Side-chain swaps in a nanobody directed at a UspA domain protein

The target, a UspA domain protein from Methanosalsum: MEKSFFKKIVIATDGSDNSKYAVETGIKIAGSMGASVDAVHVIHAAWETEVDSELRDEAEKIVGYVEEKGNKENVSVEGVILIGNPAEMLIDYAQKKDADLIVMGTKGMSGIKRFMLGSVAENVVRHSKKPVMVVPKI

The starting nanobody: QVQLVETGGGLVQAGGSLRLSCATSGFISNILREGWYRQAPGKERELVASIILGTTINYADSVKGRFTISRDNAKNTISLEMNSLKPDDTAVYYCNILDYGKRLTSNWGQGTQVTVSS

Predicted structure:
């Protein structure tokens, strides 16, 4: 039985251009390590009754993009939609699933003269008990 | 599809106690949120207590210290212990489970009436 350091990778995505760089990097890492991927999108809402059909459809498209990318690279990707505070849900989900790595993007600035973390990435980095990889926009 | 059945409601004097139980049927592997809601006549449905991703427990301010939510994995039930009941606690109490995955699926019970008299 082969033992790999990375068996399960969580890729966090909000569908933005910034997150797409993290998706590409995370898929490549998963492919090289033989890991499976959970593509997690968190709808920022307290209750599912606050989430209309447009938000649900957009969330499905967001995670579907990662599933499609994984398929092209022969990486197993499962789309996962959560509702709640994005940082808290990502941390809790990664812990619950015993993920080996959380991969997420940054909140990039035009011109990209310095690395800038968004509030979600900052909170995940500060509070996650799992390794976190933050992928900048290039 | 998961089916939820509430039991334990009834009529109780103020200051009394009740235990609500929610039996779940079917296989449940991906629970995002499970808990209890209530709706009094003429009011909107409100959260009473919830368990998020099996770890984070939330209570409405109006029930903190008096109500306790728990899950029994062996019996596949969600319980609400209600102590120091007040007439304002009178409502229909609903069990809810929100599953996660590529689609979000909300499952509701039919509700059980709790009536607290003076």

The site centres on target strand residues Gly79 to Ile83. Around them lie Trp47 on a loop, the helical acids Glu48, Glu60 and Glu67, and a helical surface running from Glu88 to Lys97. Residues are numbered sequentially along each chain, not by an antibody scheme. Nothing here is measured in a laboratory: all structures and effects are computed predictions. Swaps are always in the binder, and each mutant is compared with the working design, the best so far.

1. Leucine 98 goes to glutamate, tyrosine 100 to phenylalanine and arginine 103 to proline. Leu98 rests on target Glu48, Tyr100 lies against Val80, Leu82, Tyr93 and Lys97, and Arg103 pairs with Glu60. The modelled interface deteriorates sharply, and no reliable pose emerges. Placing an acid beside Glu48 while removing Tyr100's hydrogen bond to Lys97 may be responsible.

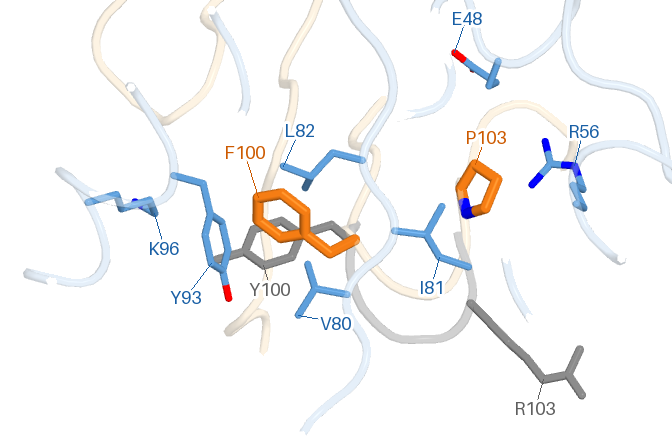
Tyrosine 100 to phenylalanine and arginine 103 to proline, overlaid on the earlier pose near target Arg56, Leu82 and Tyr93, with old side chains gray, new ones orange and target residues blue. In every panel, a dashed line is a polar contact in that particular model; the description keeps to bonds found in a majority of the models.

2. Leucine 98, beside target Glu48, becomes tryptophan, and tyrosine 100, against Val80 and Leu82, becomes glutamate. Predicted affinity falls steeply. The binder cannot be placed with confidence; glutamate probably suits that largely nonpolar patch poorly, though tryptophan's bulk could also interfere.

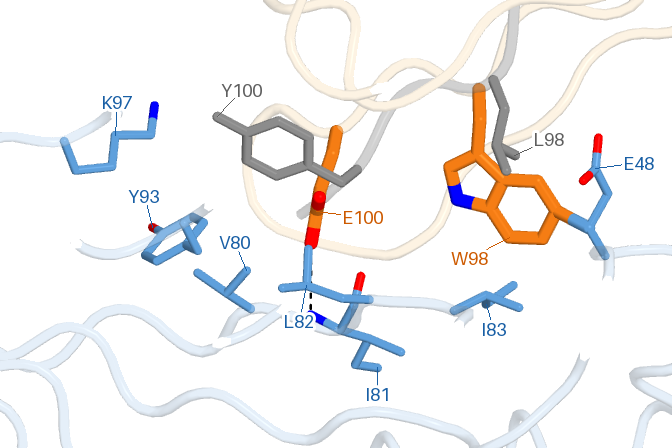
Tyrosine 100 to glutamate and leucine 98 to tryptophan, with target Glu48, Leu82 and Tyr93.

3. This mutant takes tyrosine 100 to tryptophan, lysine 102 to alanine and serine 106 to glycine. The originals bond to target Lys97, Glu67 and Glu48, respectively. The combination is predicted to be severely damaging. Its pose is uncertain, perhaps because three polar contacts are disturbed together.

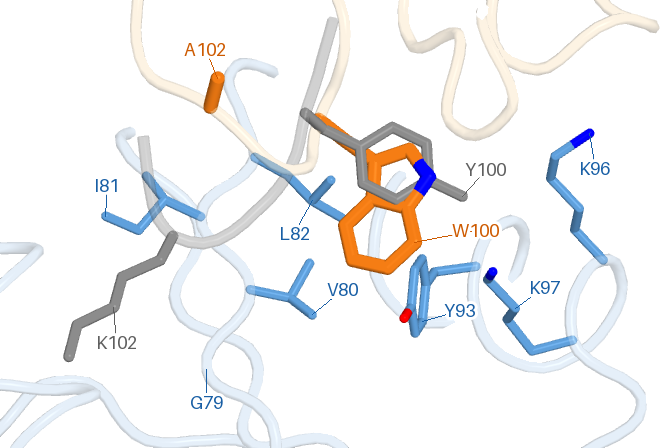
Tyrosine 100 to tryptophan and lysine 102 to alanine, overlaid on the earlier pose by target Gly79, Leu82 and Tyr93.

4. A single swap, threonine 56 to arginine, replaces a residue that only grazes target Asp92. The modelled interaction gets stronger, and this becomes the working design. The arginine lies against Glu88 and Asp92 and forms a salt bridge with the latter. Its length and positive charge evidently suit this acidic spot, although a few packing contacts elsewhere lapse.

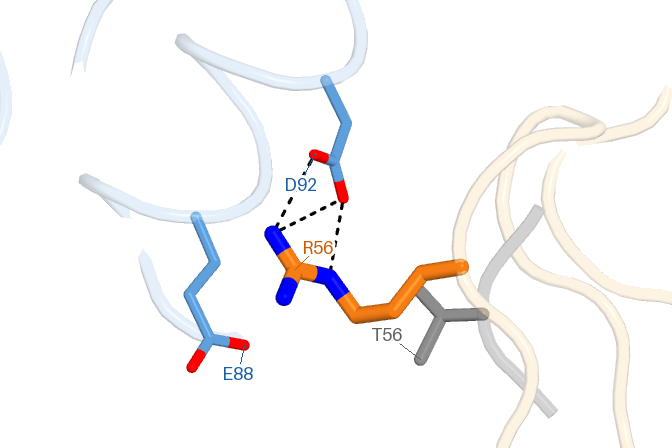
Threonine 56 to arginine, beside target Glu88 and Asp92.

5. Glycine 101 and lysine 102 both change to arginine. The glycine makes a backbone hydrogen bond with target Ile81, and the lysine pairs with Glu67. Predicted affinity decreases. Both bonds disappear: Arg101 merely brushes Glu78, and Arg102 finds no lasting partner. A large side chain at 101 may push the loop off the target strand.

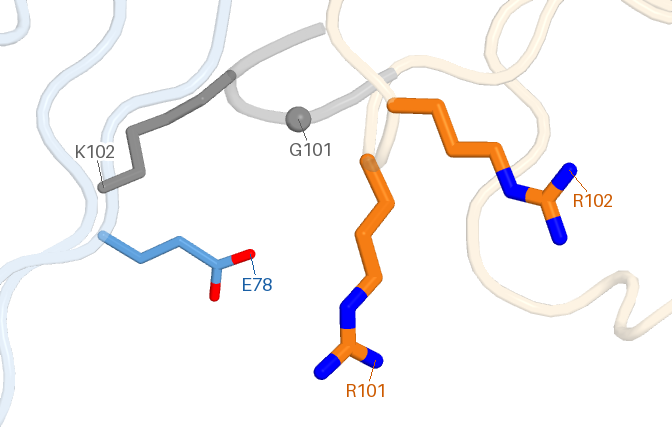
Glycine 101 and lysine 102 to arginine near target Glu78, with the old binder overlaid on the new pose.

6. Leucine 32, which touches target Leu82, goes to isoleucine, and serine 106, hydrogen-bonded to Glu48, goes to valine. The modelled interface deteriorates greatly. With no dependable pose, the cause is unclear, but both replacements branch close to the backbone and may fit awkwardly.

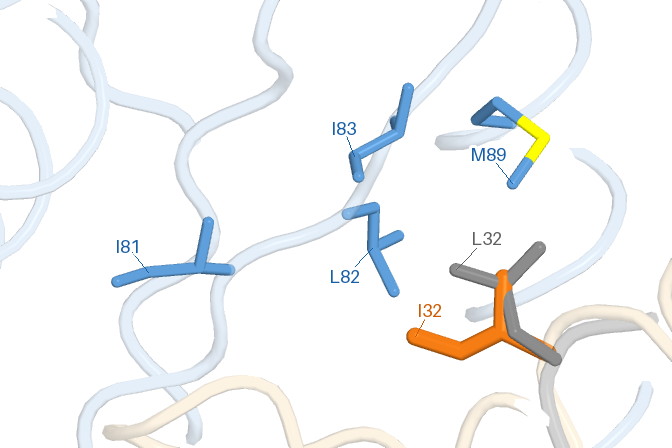
Leucine 32 to isoleucine, near target Leu82 and Met89.

7. The swaps are leucine 53 to phenylalanine, lysine 102 to arginine and serine 106 to glycine. Leu53 sits on target Met89, Asp92, Tyr93 and Lys96, while Lys102 bonds to Glu67 and Ser106 to Glu48. Predicted affinity rises, and all three are carried forward. Phe53 trades Met89 for Leu82, Arg102 bridges Glu60 and Glu67, and Gly106 scarcely meets Glu48, which now bonds to binder Trp108. Any of these could contribute. Arginine's fit at 102 suggests that Arg101 was the difficulty in mutant 5.

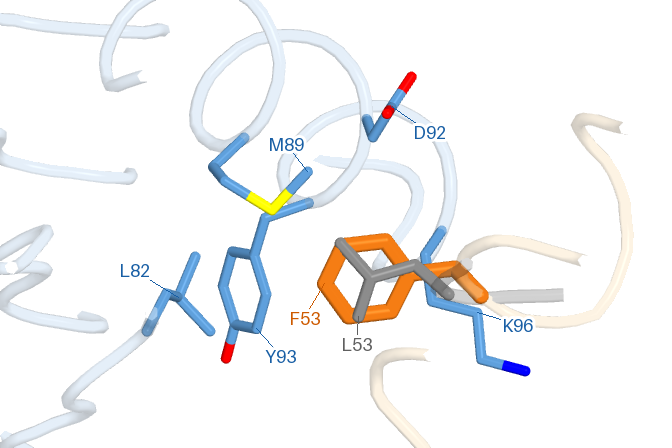
Leucine 53 to phenylalanine, among target Leu82, Asp92, Tyr93 and Lys96.

8. Leucine 104, lying on target Ile81 and Ile83, becomes phenylalanine, and asparagine 107, without a regular partner, becomes arginine. The modelled interface improves, so both swaps stay. Phe104 additionally reaches target Ile43, Glu48, Val51 and Arg56, and makes a backbone hydrogen bond to that arginine. Arg107 only skims Glu48, making broader packing at 104 the likelier, though unproven, explanation.

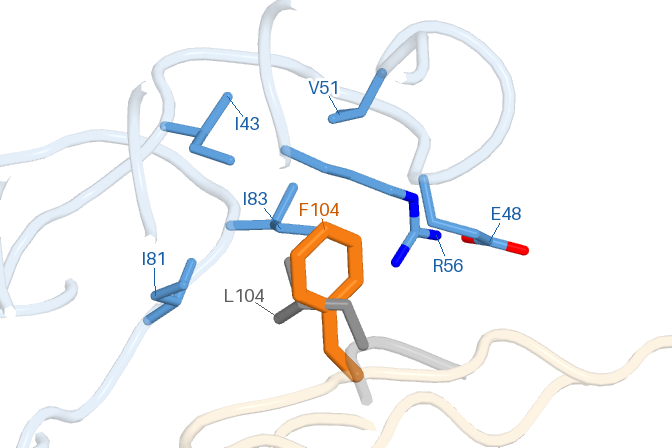
Leucine 104 to phenylalanine, with target Ile43, Val51, Arg56, Ile81 and Ile83.

9. Three positions revert: arginine 56 to threonine, phenylalanine 104 to leucine and glycine 106 to serine. They currently pair with target Asp92, cover the patch around Ile81, and graze Glu48, respectively. The modelled interaction gets much weaker. Ser106 regains its hydrogen bond to Glu48, which apparently cannot offset losing the Asp92 salt bridge and the contacts around target Arg56.

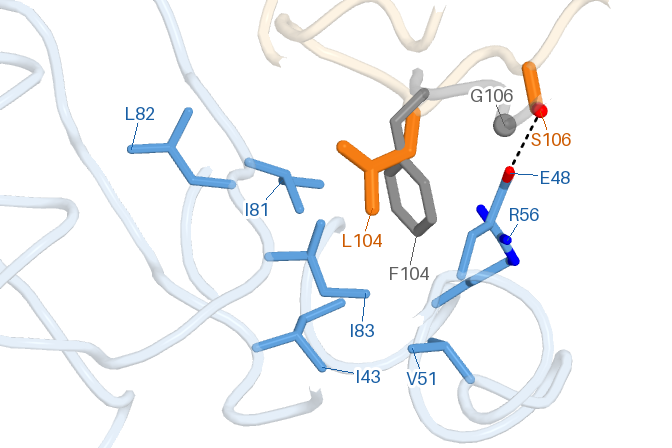
Phenylalanine 104 to leucine and glycine 106 to serine, near target Glu48, Arg56 and Ile81.

10. Arginine 56 goes to threonine, arginine 102 to lysine and phenylalanine 104 to methionine. The arginines pair with target Asp92 and Glu67, and the ring spans Ile43 to Ile83. Predicted affinity decreases greatly. Lys102 keeps its salt bridge but loses packing on Val63 and Gly79, Met104 covers less surface, and Thr56 makes no stable contact. As in mutant 9, losing the Asp92 pairing is a plausible contributor.

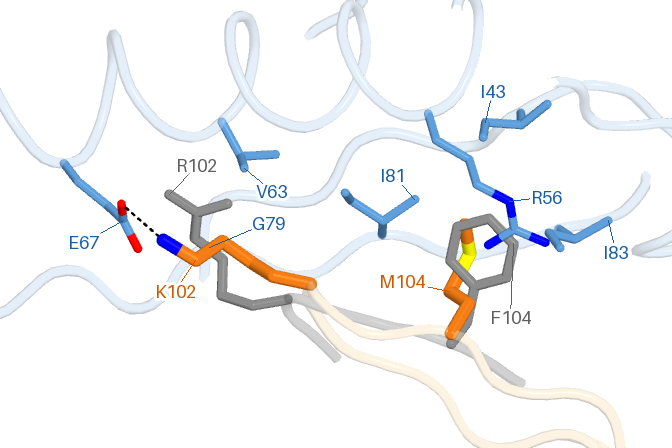
Phenylalanine 104 to methionine and arginine 102 to lysine, with target Arg56, Glu67 and Ile81.

11. Here arginine 33 changes to glycine, phenylalanine 53 to tyrosine and tyrosine 100 to arginine. Arg33 bonds to the backbone of target Ala46, and both rings touch Leu82 and Tyr93. These swaps are predicted to be highly damaging. No trustworthy pose remains. Arginine at 100 would bring positive charge near Lys97, one possible cause among several.

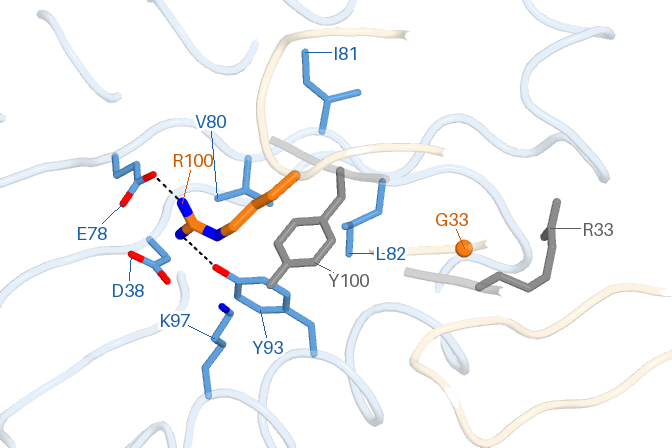
Tyrosine 100 to arginine and arginine 33 to glycine, with target Val80, Leu82, Tyr93 and Lys97.

12. Isoleucine 52 becomes tyrosine and arginine 56 becomes leucine; both originals contact target Asp92. Predicted affinity falls. Tyr52 shifts to Met89, while Leu56 still touches Asp92 but cannot complement its charge, suggesting that packing alone is insufficient there.

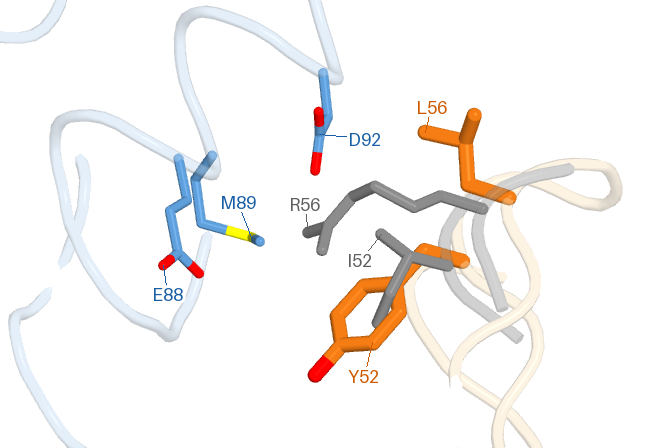
Arginine 56 to leucine and isoleucine 52 to tyrosine, by target Glu88, Met89 and Asp92.

13. This mutant takes arginine 103 to lysine, phenylalanine 104 to proline and glycine 106 to alanine. Arg103 now lacks a consistent partner, Phe104 packs widely around target Ile81, and Gly106 hardly reaches Glu48. Predicted affinity increases, giving a new working design. Pro104 retains Ile81, Ile83 and the backbone bond to target Arg56, Ala106 rests on Glu48, and Lys103 brushes Arg56 and Glu60. The reduced packing at 104 does not explain the gain; proline may instead steady the loop.

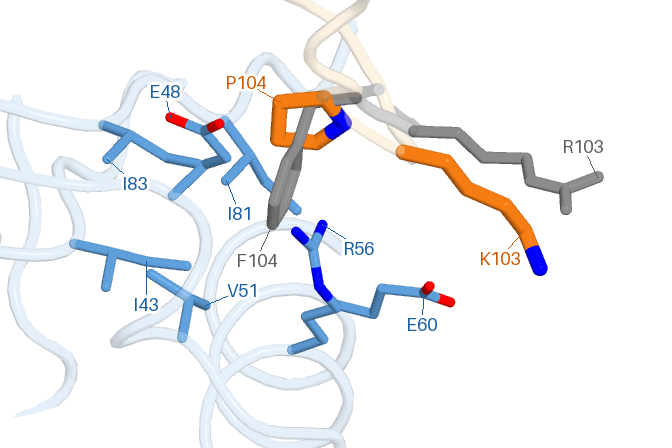
Phenylalanine 104 to proline and arginine 103 to lysine, near target Arg56, Glu60, Ile81 and Ile83.

14. Tyrosine 100 goes to isoleucine, arginine 102 to leucine and proline 104 to histidine. The originals engage target Val80, Leu82, Tyr93 and Lys97; Glu67; and Arg56, Ile81 and Ile83, respectively. The modelled interface deteriorates drastically. The placement becomes unreliable, probably because one loop loses its aromatic anchor, a salt bridge and its proline at once.

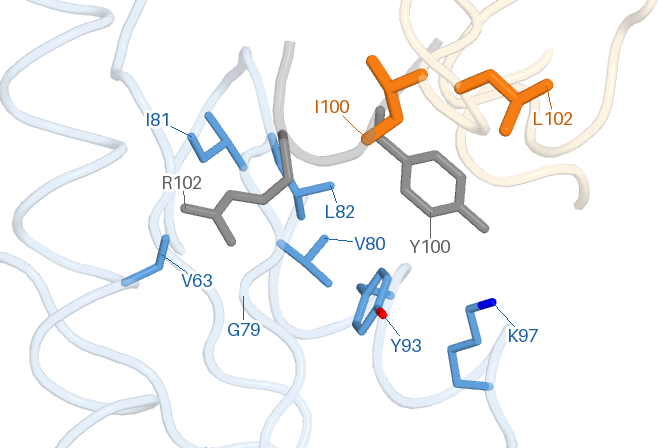
Tyrosine 100 to isoleucine and arginine 102 to leucine, overlaid on the earlier pose by target Val63, Leu82 and Tyr93.

15. Arginine 56, paired with target Glu88 and Asp92, changes to tyrosine, and alanine 106, against Glu48, changes to lysine. The modelled interaction gets far weaker. Tyr56 touches Asp92 without either salt bridge. Lys106 bonds to the Trp47 backbone, and binder Arg33 loses its pairing with Glu48. Lost charge pairing at either site could account for the decline.

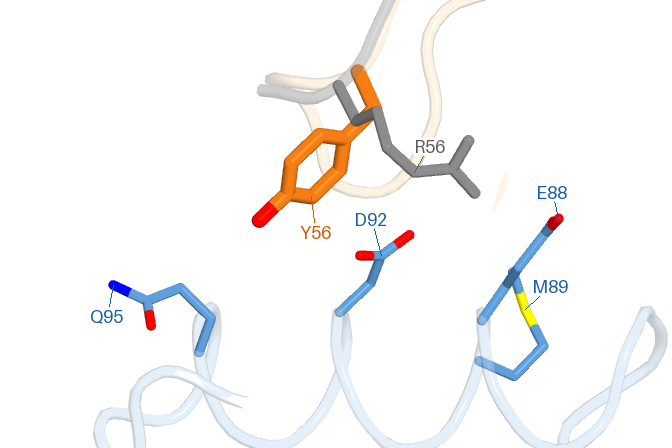
Arginine 56 to tyrosine, near target Glu88 and Asp92.

Mutant 13 is the best design overall, with a confidently modelled interface that is predicted to be far better than the starting one.

Its sequence: QVQLVETGGGLVQAGGSLRLSCATSGFISNILREGWYRQAPGKERELVASIIFGTRINYADSVKGRFTISRDNAKNTISLEMNSLKPDDTAVYYCNILDYGRKPTARWGQGTQVTVSS

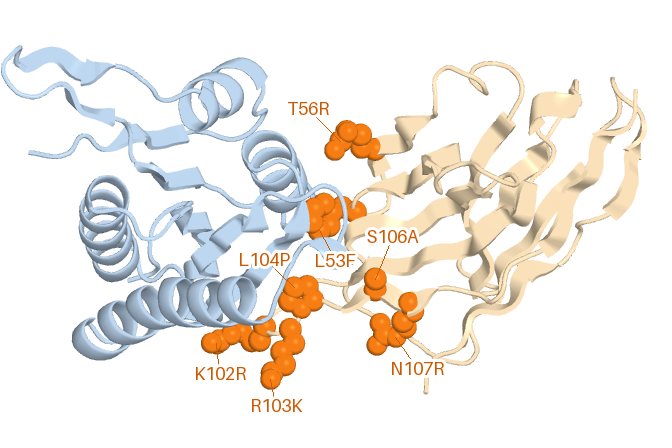
The final complex, with the target pale blue, the binder pale orange and side chains that differ from the start as orange spheres.

The predictions favor a binder whose CDR3 lies along the target strand, with Gly101 bonding to Ile81 and Tyr100 covering Val80, Leu82, Tyr93 and Lys97. Binder Leu32 and Phe53 add packing on Leu82, while Tyr37 and Trp108 meet target Trp47. Around this core, they favor positive charges facing the target's acids: arginine at 56 for Glu88 and Asp92, the only gain isolated by a single swap, at 102 for Glu67, and at 33 for Glu48. Position 104 does well with proline or phenylalanine over Ile81 and Ile83, and 106 with a small residue. The changes to avoid are replacing Tyr100, removing the charge at 56 and adding bulk at 101 or 106, although each was tried only alongside other swaps.